Interviewer: Which surface does the binder cover?

Designer: An exposed strand and neighbouring helices on a phosphoribosyltransferase domain-containing protein from Candidatus Melainabacteria. The binder is a nanobody. Every structure here is modelled, and every verdict on binding is a prediction from the model, not a measurement.

Interviewer: The target sequence is: MKFLDRATAGRRLAKVVSERKKTFPSGQDGSGEIIVVGLPRGGVPVAFEVAKSLNCPLEIITSKKLSYPGQPEYAIGAVSSDGFVVLNPNIPQTSDWQDYVDGERKRLRKETLANEERLYRLAGRERCTKYDGKCVIIVDDGIATGMTAIAAIETARARGAAAVYLAAPVICRESFFELNEHCNGLIACEVPEVFESVGYYYVNFQQTLDDEVVEALREKLPPVHNHAVRKSSVNSIG

The starting nanobody, numbered sequentially, is: QVQLQESGGGLVQPGGSLRLSCAASGTDSSSPSMGWYRQAPGKERELVASISKSGYKAYAESVEGRFTISRDNVKNTLYLQMNSLKPEDTAMYYCRDYKGISWGQGTQVTVSS

Predicted structure:
């Protein structure tokens, strides 16, 4: 079926996430605490509804697709704000491939980092990049190929996440199996075999504005808490 | 519970090469993504490279073009080929699967002139 809009889809996704989190690793001492990470722009309104429902911190990770030379619509990978390059291993390489990828990686990392920092600055909030021991749920409004999601998963791991889940109201079934290899699990409302586009599953799918992302980041949700490392003394062993 | 054993570290001159190995044993609970991390003295642990079972690879900017991650899914072994080593690559290197909460003992890599 079609979701009315991203907020409605997010509230429905939140119910599925809430049920699925019962299987998440639970830890004492902050291990297993949940952070919801939205993929700007369209993923953030969805992520906000999930974070609100769970009363969990909301963060963002930006990434951009890396395109085949001369074909901006043909994605071959993605680059995250942390500079992780994810490349599809099945793409035929051209001459000068290494120079092309190196150049695009540097450019795209700069763009994604600058955009991420700008959104936090506009929201007047600290950017949290330390997810040590946390269970991270990466949220998008829908996932067709998933390369930007893979880059975000790897970024969450680099930030210390103990477990990483990927959630969206709709995930293309073809991509589901590959994405499952990159994370601890996938969470979706719909996993269609025949997938036209993400927008097909929405009645209202207008482009999400920066102001909507900024507003979501400003909301009074819990901050990420990173506990100081506890030292056990030699004599504290029971 | 997957157990991880790193090996292949050592002392090498700048510009040299090393190949790290990580043997995984224990339950087979399908941990398709694996990665290499490193921690230099006084620094935080950082992700260096990761690879999925189907061969998607990701690299930190600091090692792109110099390091190559690979895996042998039959042997459950993860590799890191490190070329053009620099003094700033000096660190304890750890492998991890995405389900792991704990870290192994690691293998020391030291790049010194």
């Amino acid at each position: 079926m079609k979701f009315l809009d991203r907020a409605t889809a997010g509230r429905r996704l939140a119910k599925v996430v809430s049920e699925r989190k019962k299987t998440f690793p639970s830890g004492q001492d902050g291990s297993g605490e949940i952070i919801v990470v939205g993929l700007p722009r369209g993923g953030v309104p969805v992520a906000f509804e999930v974070a609100k429902s769970l009363n969990c911190p909301l963060e963002i990770i930006t990434s951009k697709k890396l395109s085949y030379p001369g074909q901006p619509e043909y994605a071959i990978g993605a680059v995250s704000s942390d500079g992780f390059v994810v490349l599809n291993p099945n793409i035929p390489q051209t001459s000068d491939w290494q120079d092309y990828v190196d150049g695009e990686r540097k450019r795209l990392r700069k763009e994604t980092l600058a955009n991420e920092e700008r959104l936090y600055r506009l929201a007047g909030r600290e950017r949290c990049t330390k997810y040590d021991g946390k269970c991270v749920i990466i949220v998008d409004d829908g996932i067709a190929t998933g390369m930007t999601a893979i880059a975000a998963i790897e970024t969450a791991r680099a930030r210390g996440a103990a477990a990483v889940y990927l959630a969206a109201p709709v995930i293309c079934r073809e991509s589901f199996f590959e994405l499952n290899e990159h994370c601890n699990g996938l969470i979706a409302c719909e996993v269609p075999e025949v997938f036209e586009s993400v927008g097909y599953y929405y009645v209202n799918f207008q482009q999400t504005l920066d102001d909507e992302v900024v507003e979501a980041l400003r909301e009074k949700l819990p901050p990420v808490h990173n506990h100081a490392v506890r030292k056990s003394s030699v004599n504290s062993i029971g | 519970q997957v157990q991880l054993q790193e090996s292949g570290g050592g002392l090498v001159q700048p510009g040299g090469s090393l190949r790290l190995s990580c043997a995984a044993s224990g339950t087979d609970s399908s941990s398709p993504s694996m990665g290499w991390y490193r921690q230099a003295p006084g620094k935080e642990r950082e992700l260096v490279a990761s690879i999925s079972k189907s061969g998607y690879k990701a690299y930190a900017e600091s090692v792109e073009g110099r390091f190559t991650i690979s895996r042998d899914n039959v042997k459950n072994t993860l590799y890191l080929q490190m070329n053009s080593l620099k003094p700033e690559d000096t660190a304890m290197y750890y492998c991890r699967d995405y389900k792991g909460i704990s870290w192994g003992q690691g293998t020391q890599v030291t790049v010194s002139s």

One candidate makes S to N at position 33, K to R at 53, S to F at 54 and K to N at 57. S33, K53 and S54 meet the target's E181, and K57 pairs backbones with its L87. Is binding enhanced?

Designer: No, predicted binding is greatly diminished, with no reliable placement. Phenylalanine cannot supply serine's side-chain hydrogen bonds, which may contribute.

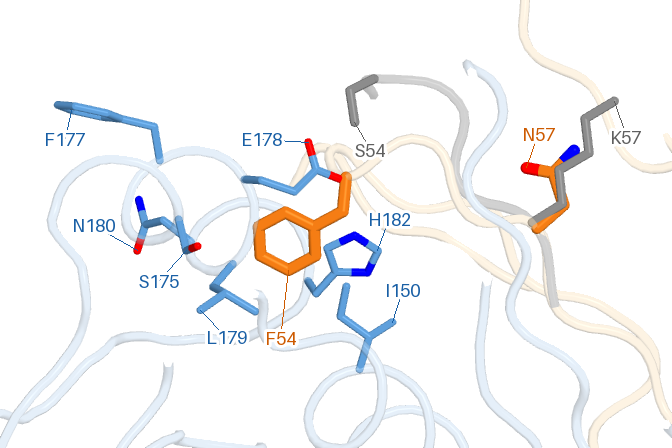
S to F at 54 and K to N at 57, overlaid on the earlier pose near target E178 and H182, with old side chains gray, new ones orange and target residues blue. These views use one predicted model apiece and draw its polar contacts as dashes; the text counts only contacts that most of the models share.

Interviewer: Take S to N at 52, G to L at 55, Y to F at 59 and R to I at 96. S52 rests against the target's H182; the others only graze the target. Does affinity mature?

Designer: No, predicted affinity erodes sharply. The complex is too uncertain to explain why.

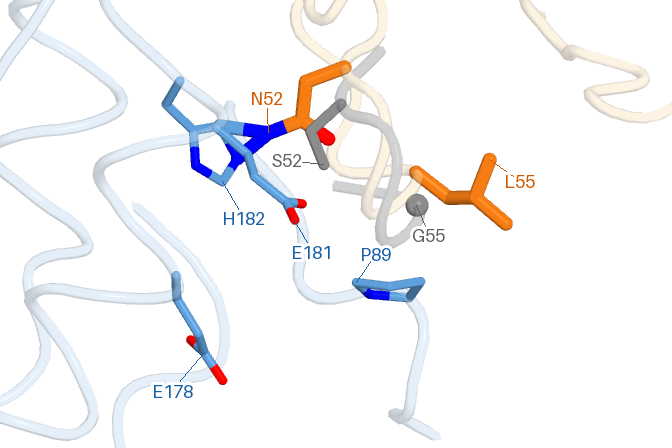
S to N at 52 and G to L at 55, near target P89 and H182.

Interviewer: What about G to L at 55, Y to W at 56, K to T at 57 and Y to N at 98? G55 grazes the target's P89, Y56 lies among its L87, I150 and H182, K57 pairs with L87, and Y98 meets R157. A better binder?

Designer: Yes, a far better one in prediction, and it becomes the template, the design that subsequent mutations build on. L55 rests on the target's P89, while W56 adds its V86 and M147 and hydrogen-bonds to E178. Y59 gains a backbone bond to the target's V85. Fuller hydrophobic burial probably helps, though the mutations share the credit.

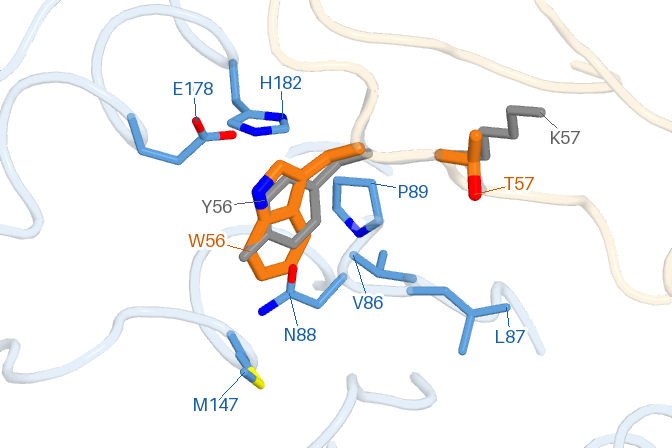
Y to W at 56 and K to T at 57, near target V86, L87, M147 and E178.

Interviewer: Does S to A at 33 with T to G at 57 enhance binding? S33 now skims the target's R157 and E181, and T57 pairs with its L87.

Designer: No, predicted binding falls steeply. The pairing survives and A33 gains a backbone bond to the target's E181, but P32 and the S52 and S54 hydrogen bonds shift away from that glutamate. Glycine may loosen the strand.

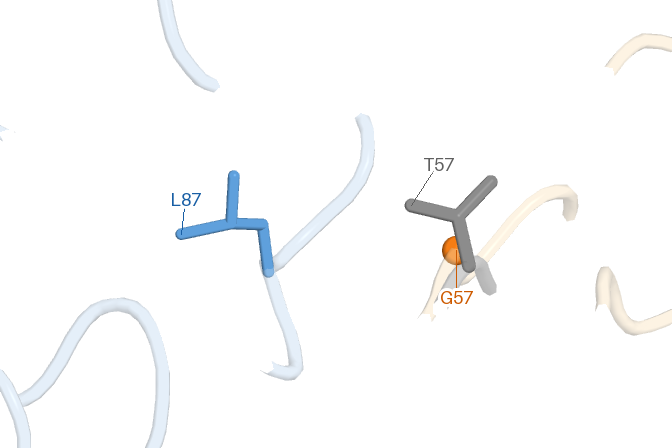
T to G at 57, beside target L87.

Interviewer: Consider S to T at 50, S to R at 52, T to I at 57 and Y to R at 59. These hydrogen-bond to the target's E154, E181, L87 and V85, respectively. Is that affinity-maturing?

Designer: No, modelled affinity erodes badly, and no dependable pose emerges. Arginine may be too large for position 52, even near acidic residues.

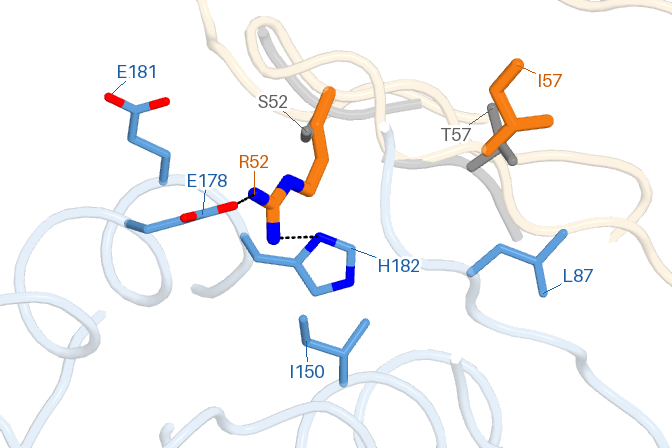
S to R at 52 and T to I at 57, near target L87, E178 and E181.

Interviewer: Do R to K at 96 and N to R at 98 make a better binder? Both old residues sit by the target's R157.

Designer: No, a much worse one is predicted. K96 makes no lasting contact. R98 forms a salt bridge with the target's E154 but lies against its R157, where repulsion may outweigh the gain.

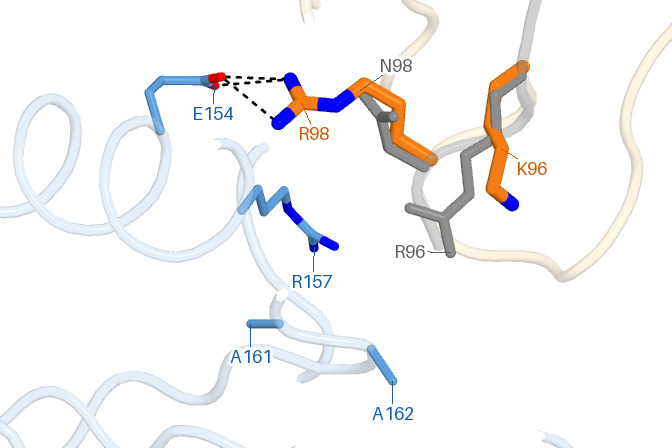
R to K at 96 and N to R at 98, near target E154 and R157.

Interviewer: And S to T at 54 with Y to L at 59? S54 bonds to the target's E178 and E181, and Y59 to its V85. Is binding enhanced?

Designer: No, it is predicted to diminish. L59 keeps the backbone pairing and T54 still reaches the target's E178, but positions 52 and 54 both lose their bonds to E181, a plausible cause.

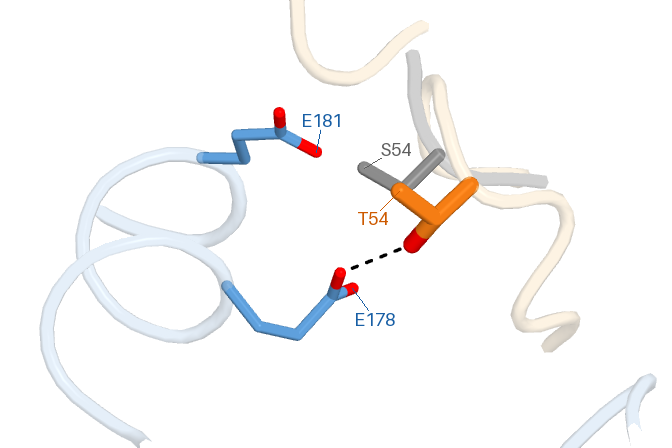
S to T at 54, beside target E178 and E181.

Interviewer: Another candidate has S to L at 52, L to G at 55, A to N at 58 and K to V at 99. The first three touch the target's E181, P89 and E154, respectively; K99 bonds to its backbone at N180, C183 and N184. Does affinity mature?

Designer: No, computed affinity drops heavily, without a trustworthy pose. Losing hydrogen-bonding side chains at 52 and 99 could be responsible.

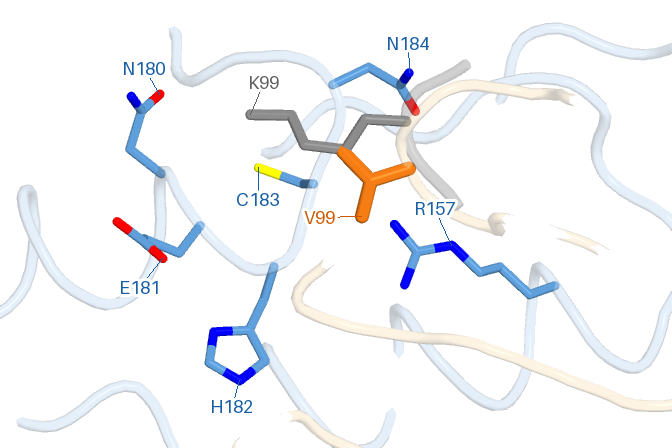
K to V at 99, near target N180, C183 and N184.

Interviewer: Suppose A to G at 58, which touches the target's E154, accompanies K to R at 99, which bonds to that same backbone stretch. Is the binder better?

Designer: Yes, the prediction improves, making this the template. G58 only brushes the target's strand, and R99 keeps the bonds to its N180 and C183. R96 no longer sits close to the target's R157, perhaps easing repulsion, but neither mutation is tested alone.

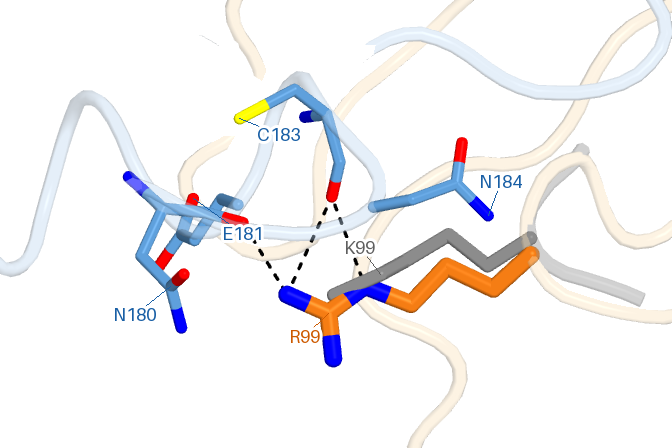
K to R at 99, near target N180 and C183.

Interviewer: Now K to R at 53, T to S at 57, N to D at 98 and R to T at 99. The old residues meet the target's E181, L87, R157 and N180, respectively, K53 only faintly. Is binding enhanced?

Designer: No, it is strongly diminished in the model. R53 and D98 make salt bridges with the target's E181 and R157, but T99 loses its hold and S54 lets go of E181. Those hydrogen bonds seem worth more than the new charge pairs.

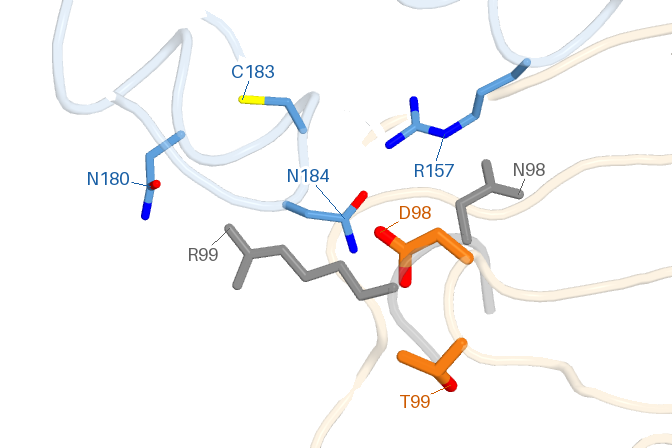
N to D at 98 and R to T at 99, near target R157, N180 and C183.

Interviewer: How about S to E at 33, Y to V at 59, N to K at 98 and R to G at 99? S33 skims the target's E154, Y59 lies along its V85, N98 meets R157, and R99 holds N180 and C183. Would affinity mature?

Designer: No, severe erosion is predicted. E33 bonds to the target's H182 and K98 bridges to its E154, yet each also meets a like charge, E154 and R157 respectively. That, with G99 giving up the backbone bonds, probably hurts.

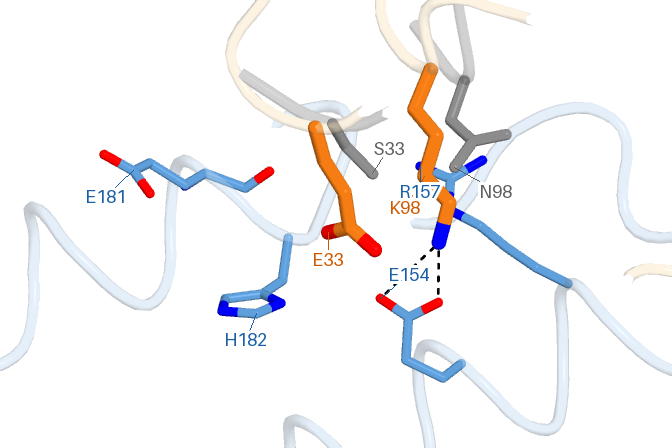
S to E at 33 and N to K at 98, near target E154, R157 and H182.

Interviewer: Take S to N at 33, S to T at 52, W to M at 56 and T to S at 57. S33 barely reaches the target, S52 bonds to its E181, W56 fills the patch around its M147, and T57 pairs with L87. A better binder?

Designer: Yes, it is predicted to be, and becomes the template. N33 bonds to the target's E154 and the backbone of its E181 and H182, while T52 adds packing against the latter two. M56 keeps the hydrophobic core but loses the bond to the target's E178. The richer polar network may compensate. N33 and S57 each appeared in a losing candidate, so context evidently matters.

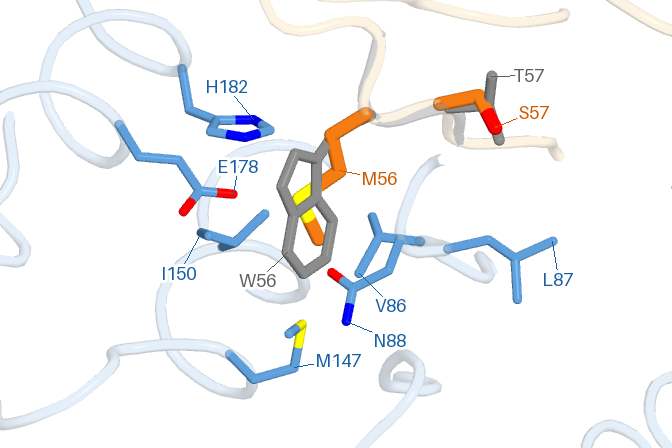
W to M at 56 and T to S at 57, near target V86, L87, M147 and I150.

Interviewer: Is binding enhanced by S to K at 54, R to L at 96, R to I at 99 and I to F at 101? S54 holds the target's E181 and R99 its backbone around C183; the others contribute little contact.

Designer: No, predicted binding diminishes drastically, and the placement is uncertain. Disturbing two polar anchors together is a likely reason.

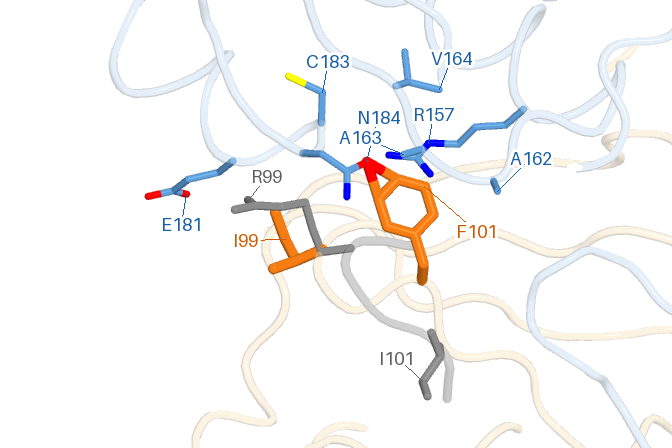
R to I at 99 and I to F at 101, near target C183 and N184.

Interviewer: Would S to I at 54 with Y to S at 59 mature affinity? S54 bonds to the target's E181, and Y59 both pairs with and leans on its V85.

Designer: No, the model expects a large loss and offers no firm pose. Removing the hydroxyl at 54 and the ring at 59 could each matter.

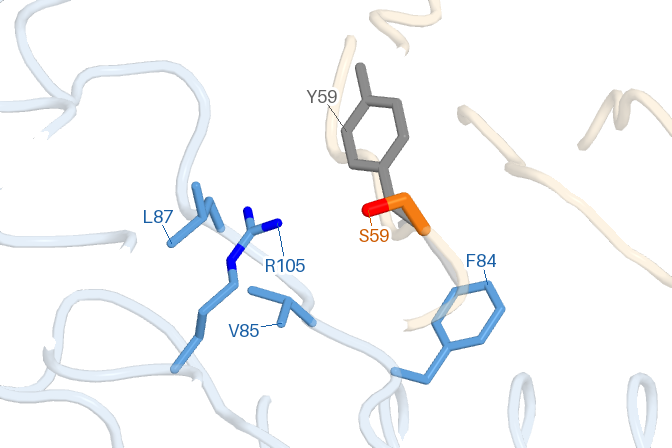
Y to S at 59, near target F84 and V85.

Interviewer: Does S to L at 54 with S to H at 57 improve the binder? These serines bond to the target's E181 and L87.

Designer: No, it is predicted to be far worse, with docking unresolved. Leucine would put a nonpolar group beside glutamates, probably a poor match.

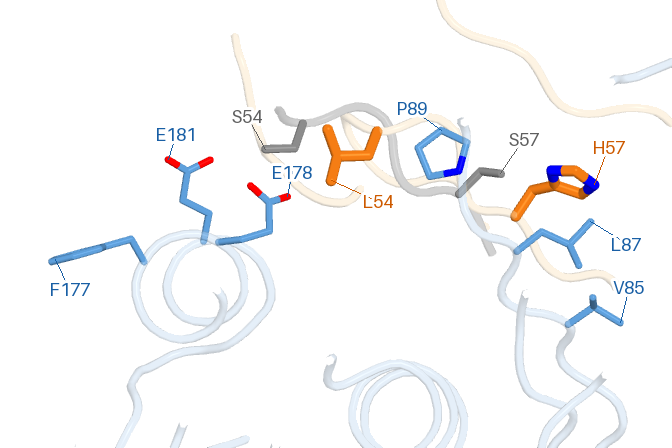
S to L at 54 and S to H at 57, near target L87 and E181.

Interviewer: Consider S to D at 54, L to F at 55, S to Q at 57 and Y to G at 59. L55 now only brushes the target's P89; the others bond to its E181, L87 and V85. Is binding enhanced?

Designer: No, computed binding is much diminished, with no convincing arrangement. Aspartate may be repelled by the target's glutamates, and glycine may weaken the strand.

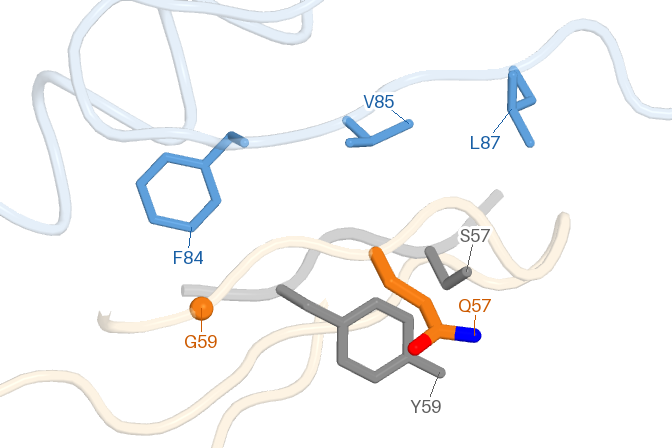
S to Q at 57 and Y to G at 59, along target V85 and L87.

Interviewer: And S to N at 54, the partner of the target's E181, with L to T at 55, near its P89? Does affinity mature?

Designer: No, predicted affinity erodes greatly, and the pose is unreliable. Asparagine can hydrogen-bond, so serine's small size may matter too.

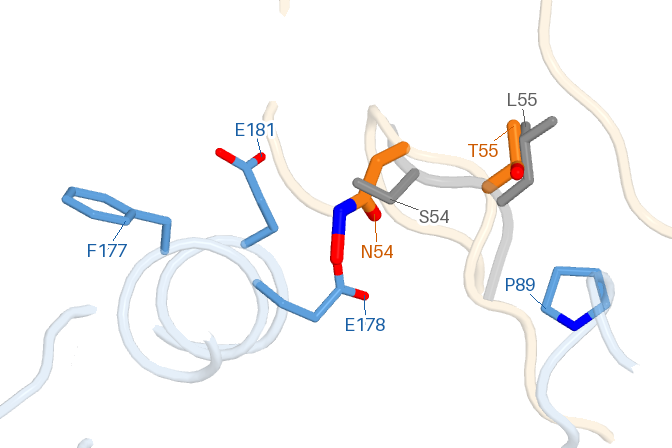
S to N at 54 and L to T at 55, near target P89 and E181.

Interviewer: Which design is best overall?

Designer: The current template, carrying N33, T52, L55, M56, S57, G58, N98 and R99. It is predicted to bind far better than the start, with a confidently modelled interface.

Its sequence is: QVQLQESGGGLVQPGGSLRLSCAASGTDSSSPNMGWYRQAPGKERELVASITKSLMSGYAESVEGRFTISRDNVKNTLYLQMNSLKPEDTAMYYCRDNRGISWGQGTQVTVSS

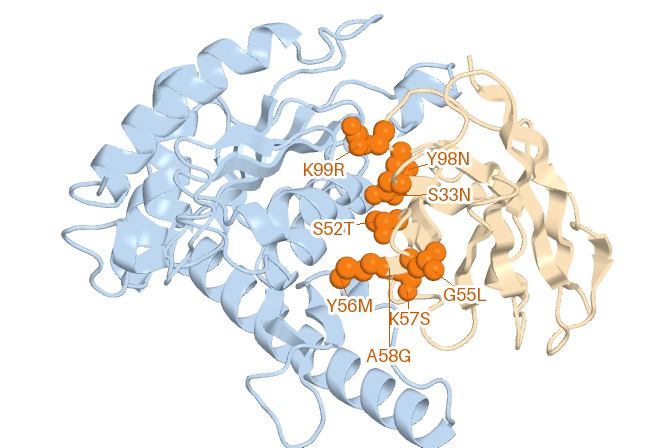
The final complex, with target pale blue, binder pale orange and side chains that differ from the start as orange spheres.

Interviewer: What does this target want from a binder?

Designer: The predictions favor compact, neutral hydrogen-bonding residues at binder positions 33, 50, 52 and 54, facing the target's E154 and E181. A sizeable hydrophobic residue at 56 covers its V86, M147 and I150. Serine or threonine at 57 and tyrosine at 59 pair with its strand, and a long basic residue at 99 reaches its backbone at N180 and C183. Throughout, the framework's L47 and A60 cover the target's F84, while E44 and E61 form salt bridges.

They disfavor replacing S54 or Y59, bulk at 52, charge at 98 beside the target's R157, and short side chains at 99. Because mutations always come in groups, these preferences remain inferences.